# Nanobody design against a Geminicoccaceae LUD domain-containing protein

Target, a LUD domain-containing protein from Geminicoccaceae: MKQDDTSRETILRRIREQIGRSPDEDARARERVHAHLASLEPNIVPARGQGDDEHRQRVFTERAQSVQAEVQRVRSWGDIPPAVSAWLRLHNLPQKLVMAPDARLGEAGWNSQPLLRVRSGAAEDEDVNGLTIAESGVAETGTLCLASAPERPTLLAWLPENSIIALPSSRIVPAYEDALRLYSEEHESPPRSINFITGPSRTGDIGQKLELGAHGPRRLLILIIDEA

Starting nanobody (VHH), numbered sequentially along the chain: EVQLVESGGGLVQPGGSLRLSCAASGGTSKKSLMGWFRQAPGKEREFVAAIFLGSGTTAYADSVKGRFTISADNSKNTAYLQMNSLKPEDTAVYYCAKLSSSGPFDWGQGTLVTVSS

Here is the predicted structure of the unmutated complex.
């Protein structure tokens, strides 16, 4: 006699065995979906970051801040070095930085910040401050889309505790599907990796940094670049 | 016109697993991708996962990373979403979506997933 497994477990197992395996069960599942959708239909709102560029940028900023990212606007790529140096000082962080070997960053004028030690390359375990460029931003959630490229090593956004991510304002799109479509339209082949970051890591406390070797930034600064 | 047929939704208790399938009509190109989105009652539709069909490159929302796995079988033009360690917060209608090469995404009718004690 099989034990008195929880009655609930037995019932749920039987439901799983019956659901979605027959045409009648598929039809009933579709009917439930249609009823659910009907209850949601009045919910179409332009909160997804639709609208003109200024509105979309404001929505992005508000949503990113609501999930604990810091957001600053800079006029041009040349304003990035002083903004980075000031941000590091504000948080009492070391004046050292690993940045993506992307020409837009390399040509920004880092010599204007003589006390900031800048290295170009991939992130290493001892790097505490990293800078890279997002592929796009998703206004509806304040999310950054980061696609791998030789010029933008994958771990720069995640491995350093303090992550700084440049985002041209023209690359802010309404929704995730727009970010995916934009990438697909602009590139001949898929990226080796593509990842989405919404705010700093959920494990923002130091005690949670070791979970499965997967860890995110403790601090996130987004630099929106107006003239890019 | 691309048509998408979803299946695999249902009722499951917390900690359980479900596998969703989405069969698509139409061709697949190097730039094609398929994805899953979900909408809970009273909330906006949110991204769950996507896969580029040409390479198998995947992307996930933070809320499901490590628990959900998207995969595809190109010979059947089908995407799958394996959902493990399900939580009540995963309760939603799950929509399949496909981008063939350009233009707007095509959307399925959705399949209901309920995670409840």
């Amino acid at each position: 006699m099989k034990q008195d497994d929880t009655s609930r477990e037995t019932i749920l197992r039987r439901i799983r065995e019956q659901i979605g395996r027959s045409p009648d069960e598929d039809a009933r599942a579709r009917e439930r979906v249609h009823a659910h959708l009907a209850s949601l239909e009045p919910n179409i709102v332009p909160a997804r970051g639709q609208g003109d560029d200024e509105h979309r940028q404001r929505v992005f900023t508000e949503r990113a801040q609501s999930v604990q990212a810091e957001v600053q606007r800079v006029r041009s790529w040349g304003d990035i070095p002083p903004a980075v140096s000031a941000w590091l000082r504000l948080h009492n962080l070391p004046q050292k930085l690993v940045m993506a070997p992307d020409a837009r960053l390399g040509e920004a004028g880092w010599n204007s910040q003589p006390l900031l030690r800048v290295r170009s390359g991939a992130a290493e375990d001892e790097d505490v401050n990293g800078l890279t460029i997002a592929e796009s931003g998703v206004a509806e959630t304040g999310t950054l889309c980061l696609a791998s490229a030789p010029e933008r090593p994958t771990l720069l956004a995640w491995l350093p505790e303090n992550s700084i991510i440049a985002l041209p304002s023209s690359r802010i799109v309404p929704a995730y599907e727009d970010a995916l479509r934009l990438y697909s339209e602009e590139h001949e082949s898929p990226p080796r990796s593509i990842n989405f970051i919404t705010g700093p890591s959920r494990t923002g406390d130091i005690g949670q940094k070791l979970e499965l070797g997967a860890h995110g930034p403790r601090r996130l600064l987004i630099l929106i670049i107006d003239e890019a | 016109e691309v048509q998408l047929v979803e299946s695999g939704g249902g009722l499951v208790q917390p900690g359980g697993s479900l596998r969703l399938s989405c069969a698509a009509s139409g061709g697949t190109s190097k730039k094609s991708l398929m994805g899953w989105f979900r909408q809970a009652p009273g909330k906006e539709r949110e991204f769950v996962a996507a896969i580029f069909l040409g390479s198998g490159t995947t992307a996930y929302a933070d809320s499901v990373k490590g628990r959900f796995t998207i995969s595809a079988d190109n010979s059947k033009n089908t995407a799958y979403l394996q959902m493990n360690s399900l939580k009540p917060e995963d309760t939603a209608v799950y929509y399949c979506a496909k981008l063939s090469s350009s233009g707007p995404f095509d959307w399925g009718q959705g399949t209901l997933v309920t995670v409840s004690s």

All structures and outcomes here are computed predictions, and none has been measured.

## Trial 1: L33Q/F52I

In the starting design, the first template, binder L33 in CDR1 rests on target L180, and F52 in CDR2 lies against target Y183, P190 and P191. L33Q/F52I likely makes the nanobody a much looser binder. The variant has no reliable placement on the target. A polar amide beside L180 and the loss of a ring against the prolines could each be responsible.

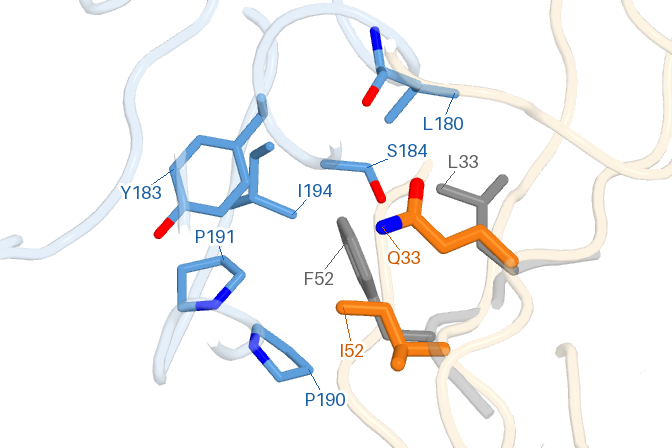
L33Q/F52I is laid onto the template's pose near target L180, Y183, P190 and P191, with old side chains in gray, new ones in orange and target residues in blue. Dashes in these pictures mark polar contacts in a single prediction; the description keeps to bonds found in a majority of the models.

## Trial 2: L33I/L99W

Binder L33 touches target L180, while L99 in CDR3 leans on R181 in the same target helix. The prediction is that L33I/L99W greatly weakens binding. No dependable pose emerges, although both positions stay hydrophobic. Shape may be the problem, since isoleucine branches closer to the backbone and tryptophan is far bulkier than leucine.

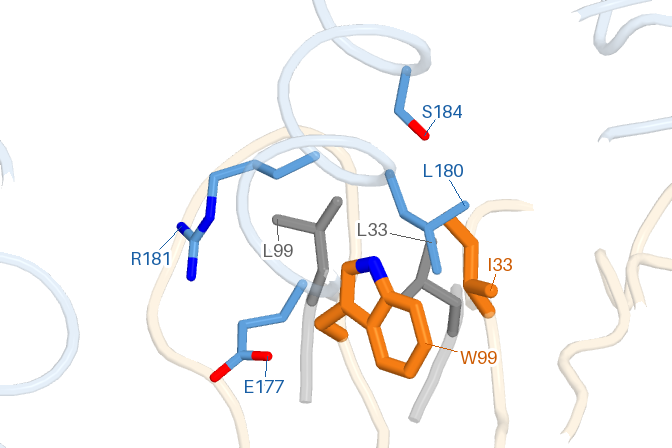
L33I/L99W is shown with target E177, L180, R181 and S184.

## Trial 3: S102T/F105N

Both changes fall in CDR3, where S102 grazes target E185 and F105 lies against target E177. With S102T/F105N, predicted association is strongly disfavored relative to the template. The position of the binder becomes uncertain. Trading a broad ring for a small amide seems the likelier cause, though the threonine may contribute.

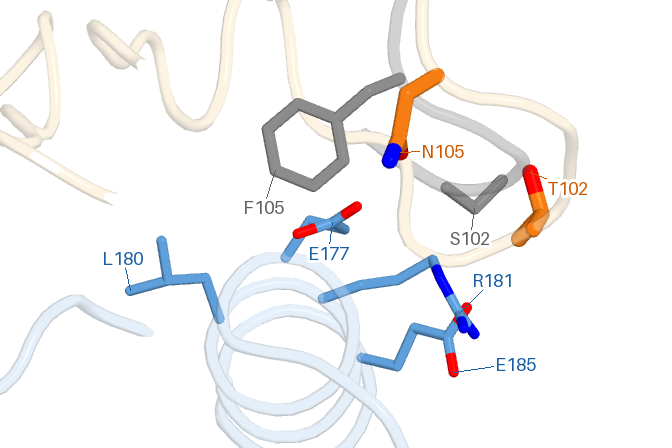
S102T/F105N is laid onto the template's pose beside target E177, R181 and E185.

## Trial 4: S55G/T57N

In CDR2, S55 touches target P190. Binder T57 sits against target P191 and S193 and hydrogen bonds to the P191 backbone. S55G/T57N is predicted to reduce affinity sharply. The complex has no well-defined arrangement. Glycine removes a side chain and may loosen CDR2, while asparagine may not reproduce threonine's fit against the target loop.

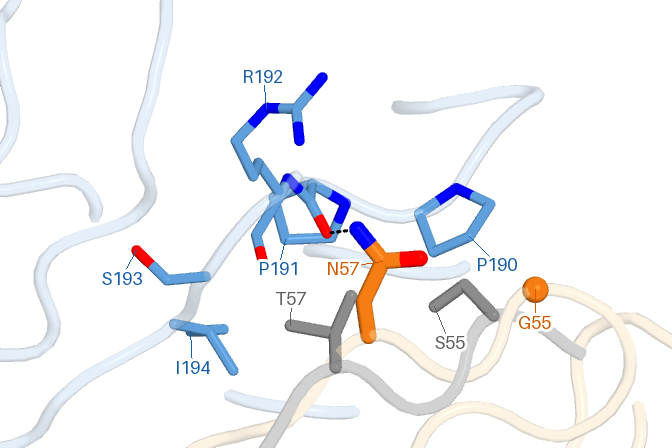
S55G/T57N is shown along target P190 to I194.

## Trial 5: L33A/S102I

Binder L33 covers target L180, and S102 only brushes target E185. Relative to the template, L33A/S102I likely gives a far looser binder. Its docking is too uncertain for contacts to be read. Alanine may be too short to reach L180, and isoleucine may sit poorly near the charged E185.

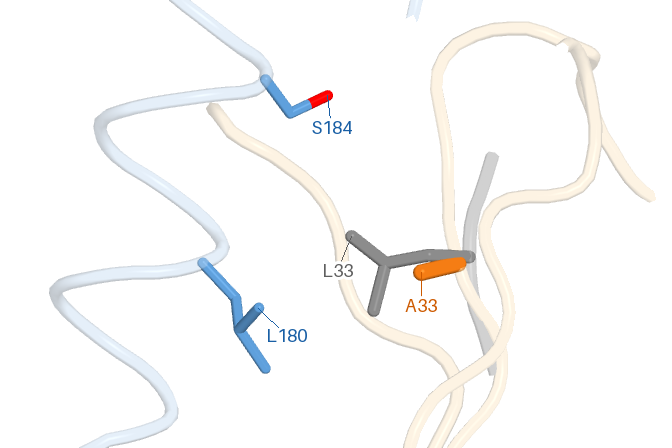
L33A is laid onto the template's pose next to target L180 and S184.

## Trial 6: S32N/T57V

S32 in CDR1 has no lasting contact with the target, whereas T57 hydrogen bonds to the backbone of target P191 and touches P191 and S193. The expectation is that S32N/T57V weakens binding.

The binder shifts, and N32 also stays clear of the target. V57 lies against target R192 and S193 without the hydrogen bond, and binder K31 loses its backbone hydrogen bond to target S184. Valine has threonine's shape but no hydroxyl, which suggests that the hydroxyl helps hold CDR2 in place.

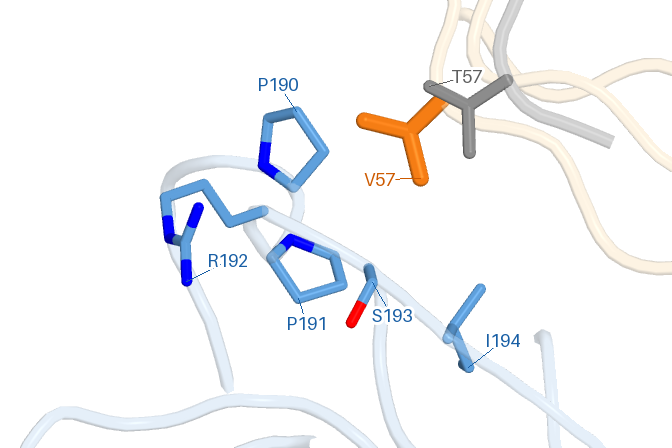
T57V is shown with target P191, R192 and S193.

## Trial 7: T58A/F105Y

T58, in CDR2, makes only glancing contact with target I194, and F105 rests on target E177. For the binder carrying T58A/F105Y, computed association is favored over the template, and this variant becomes the new template.

A58 still only skims I194. Y105 keeps the contact with E177, hydrogen bonds to its backbone and also reaches target R181. As the pose moves, binder D62 and K65 gain hydrogen bonds to the backbones of target T198 and F196, respectively, while binder W107 leaves E177. Adding a hydroxyl while keeping the ring is a plausible source of the gain, but its effect cannot be separated from that of T58A.

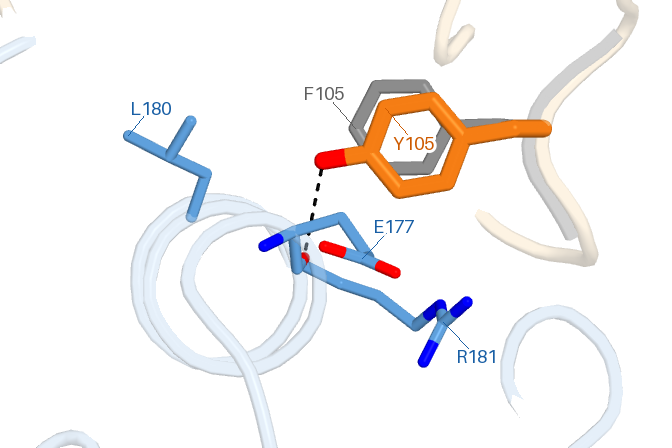
F105Y is shown with target E177, L180 and R181, with the old binder laid onto the new pose.

## Trial 8: A50S/F52G

Binder A50 lies at the edge of contact with target L180, and F52 covers target Y183, P190 and P191. A50S/F52G is modelled as a strongly affinity-reducing pair. No convincing pose is found. Glycine probably leaves a gap where the ring met the prolines, and serine adds polarity near a hydrophobic residue.

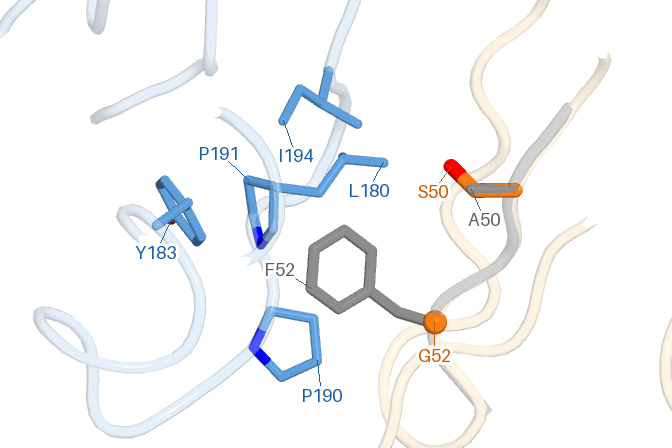
A50S/F52G is laid onto the template's pose near target L180, Y183, P190 and P191.

## Trial 9: K31N/Y105G

K31 in CDR1 now hydrogen bonds to the backbones of target S184 and H187 and touches E188. Binder Y105 lies on target E177 and R181 and bonds to the E177 backbone. K31N/Y105G likely makes the nanobody much looser than the template.

In the altered pose, N31 bonds to the backbone of target E188, and G105 hardly reaches R181. Binder L99 moves from R181 to E177, the backbone of binder S100 bonds to R181, and binder S101 meets target E185. These new contacts apparently cannot make up for losing the ring and the long lysine.

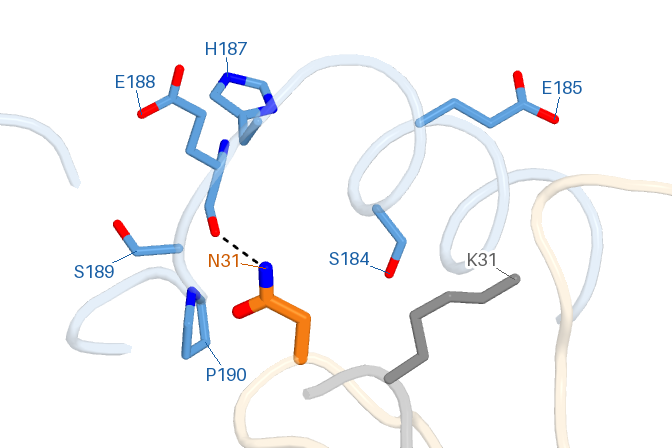
K31N is shown with target S184, H187 and E188.

## Trial 10: S32N/P104Q

Neither S32 in CDR1 nor P104 in CDR3 touches the target consistently. The prediction is that S32N/P104Q strengthens binding, so both changes join the template.

The pose shifts, but neither new residue makes a stable contact, so the contacts do not explain the gain. Removing proline might let CDR3 settle differently. Because S32N is tolerated here, T57V looks the likelier cause of the loss in trial 6, although the templates differ.

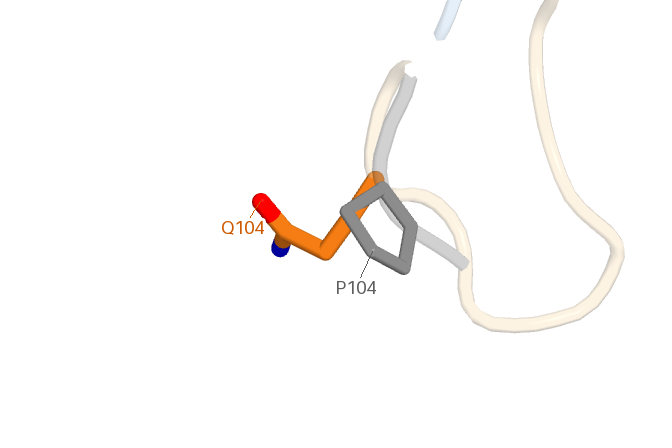
P104Q is shown with the old binder laid onto the new pose and no target residue near enough to draw.

## Trial 11: F52V/S55L

Binder F52 sits against target P190 and P191, with S55 also touching P190. With F52V/S55L, association is expected to be heavily disfavored relative to the template. The variant finds no settled position. Valine may cover too little of the prolines, and leucine may crowd P190. Isoleucine, glycine and valine at 52 have each accompanied a lost pose, which points to a need for the ring, though each came with another change.

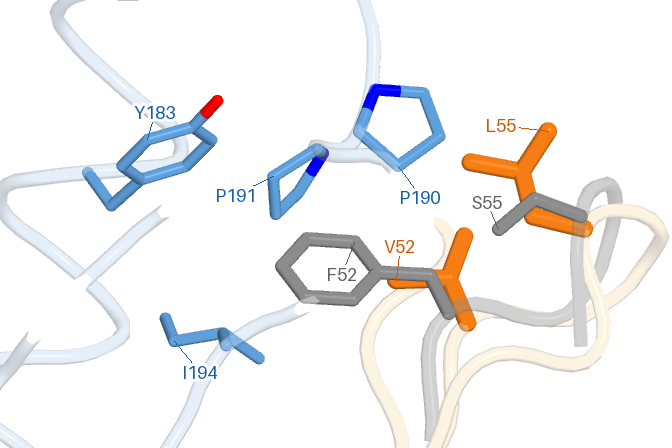
F52V/S55L is laid onto the template's pose beside target Y183, P190 and P191.

## Trial 12: L33I/L99F

Binder L33 and L99 contact target L180 and R181, respectively. L33I/L99F is predicted to lower affinity greatly.

I33 still reaches L180, but F99 lies on target E177 and the binder is displaced. Hydrogen bonds are lost from binder K65 to the target F196 backbone, from the binder G103 backbone to R181, and from binder Y105 to the E177 backbone. As in trial 2, a ring at 99 may be too bulky, but both variants also carry L33I, so either position could be the cause.

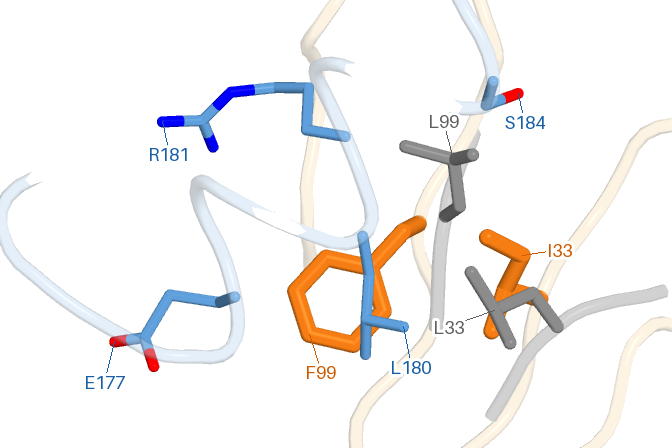
L33I/L99F is shown with target E177, L180, R181 and S184.

## Trial 13: K31M/S102G

Binder K31 hydrogen bonds to the backbone of target S184, while S102 has no persistent contact. K31M/S102G likely makes the nanobody a tighter binder, and the pair is carried into the template.

In the adjusted pose, M31 nestles among target Y183, S184, H187, S189 and P190, where the helix gives way to a loop. Binder K30 gains a hydrogen bond to the H187 backbone. Long, flexible and uncharged, methionine probably fills this corner better than lysine. G102 stays off the target but could help indirectly through CDR3 flexibility.

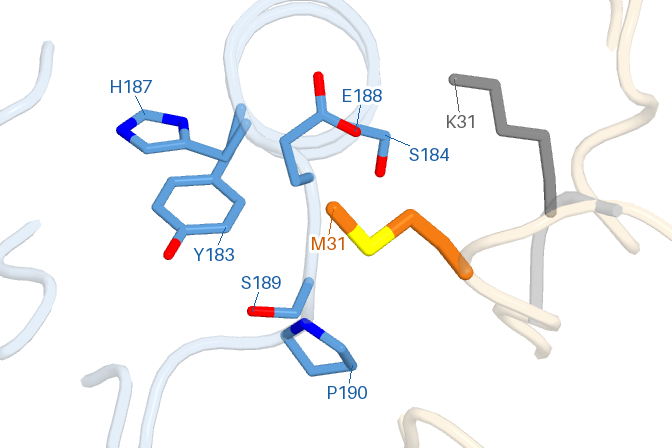
K31M is shown with target Y183, S184, H187, S189 and P190, with the old binder laid onto the new pose.

## Trial 14: S55N/Y105R

Binder S55 touches target P190, and Y105 rests on target E177 and bonds to its backbone. The expectation is that S55N/Y105R weakens binding, so the template stays.

The pose moves. N55 keeps P190 and bonds to the target P191 backbone, and binder T57 gains a bond to the target R192 backbone. R105 lies on E177 and forms a salt bridge with it, but also sits near the positive target R181, which binder L99 no longer touches. Repulsion and the missing ring may outweigh the new bonds, though N55 could share the cost.

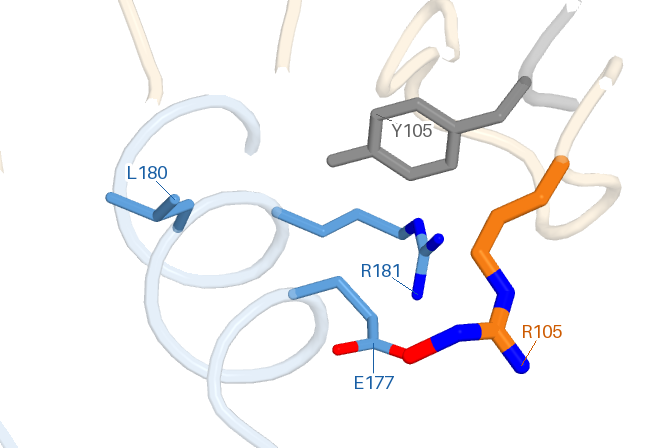
Y105R is shown with target E177, L180 and R181.

## Final design and what the target favors

The best design is the template from trial 13, with K31M/S32N/T58A/S102G/P104Q/F105Y. Its modelled interface is confident, and it is predicted to bind far better than the starting design.

Final sequence: EVQLVESGGGLVQPGGSLRLSCAASGGTSKMNLMGWFRQAPGKEREFVAAIFLGSGTAAYADSVKGRFTISADNSKNTAYLQMNSLKPEDTAVYYCAKLSSGGQYDWGQGTLVTVSS

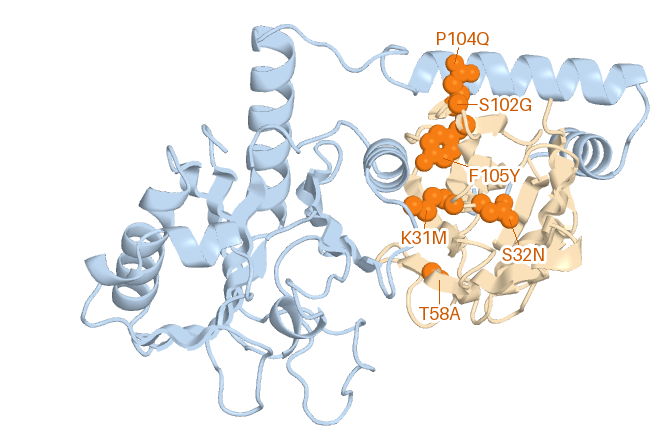
The whole final complex shows the target in pale blue and the binder in pale orange, with side chains that differ from the start as orange spheres.

Along the target helix, the predictions favor leucines at binder 33 and 99, against L180 and R181, and an aromatic ring at 105, with tyrosine bonding to the E177 backbone. Where the helix ends, they favor methionine at 31, with K30 bonding to the target H187 backbone. The target loop at P190 and P191 appears to suit phenylalanine at 52, a small serine at 55 and threonine's hydroxyl at 57.

Other binder contacts are retained but untested: F37 and R45 at target E177, the latter through a salt bridge, F47 on Y176 and F196, and A59 on I194 and F196. Binder L112 also touches target R14 in the final pose.

The predictions argue against replacing L33, shrinking F52, removing the hydroxyl at 57, placing a ring at 99, or putting a small or positive residue at 105. Every trial pairs two changes, so each of these preferences is an inference.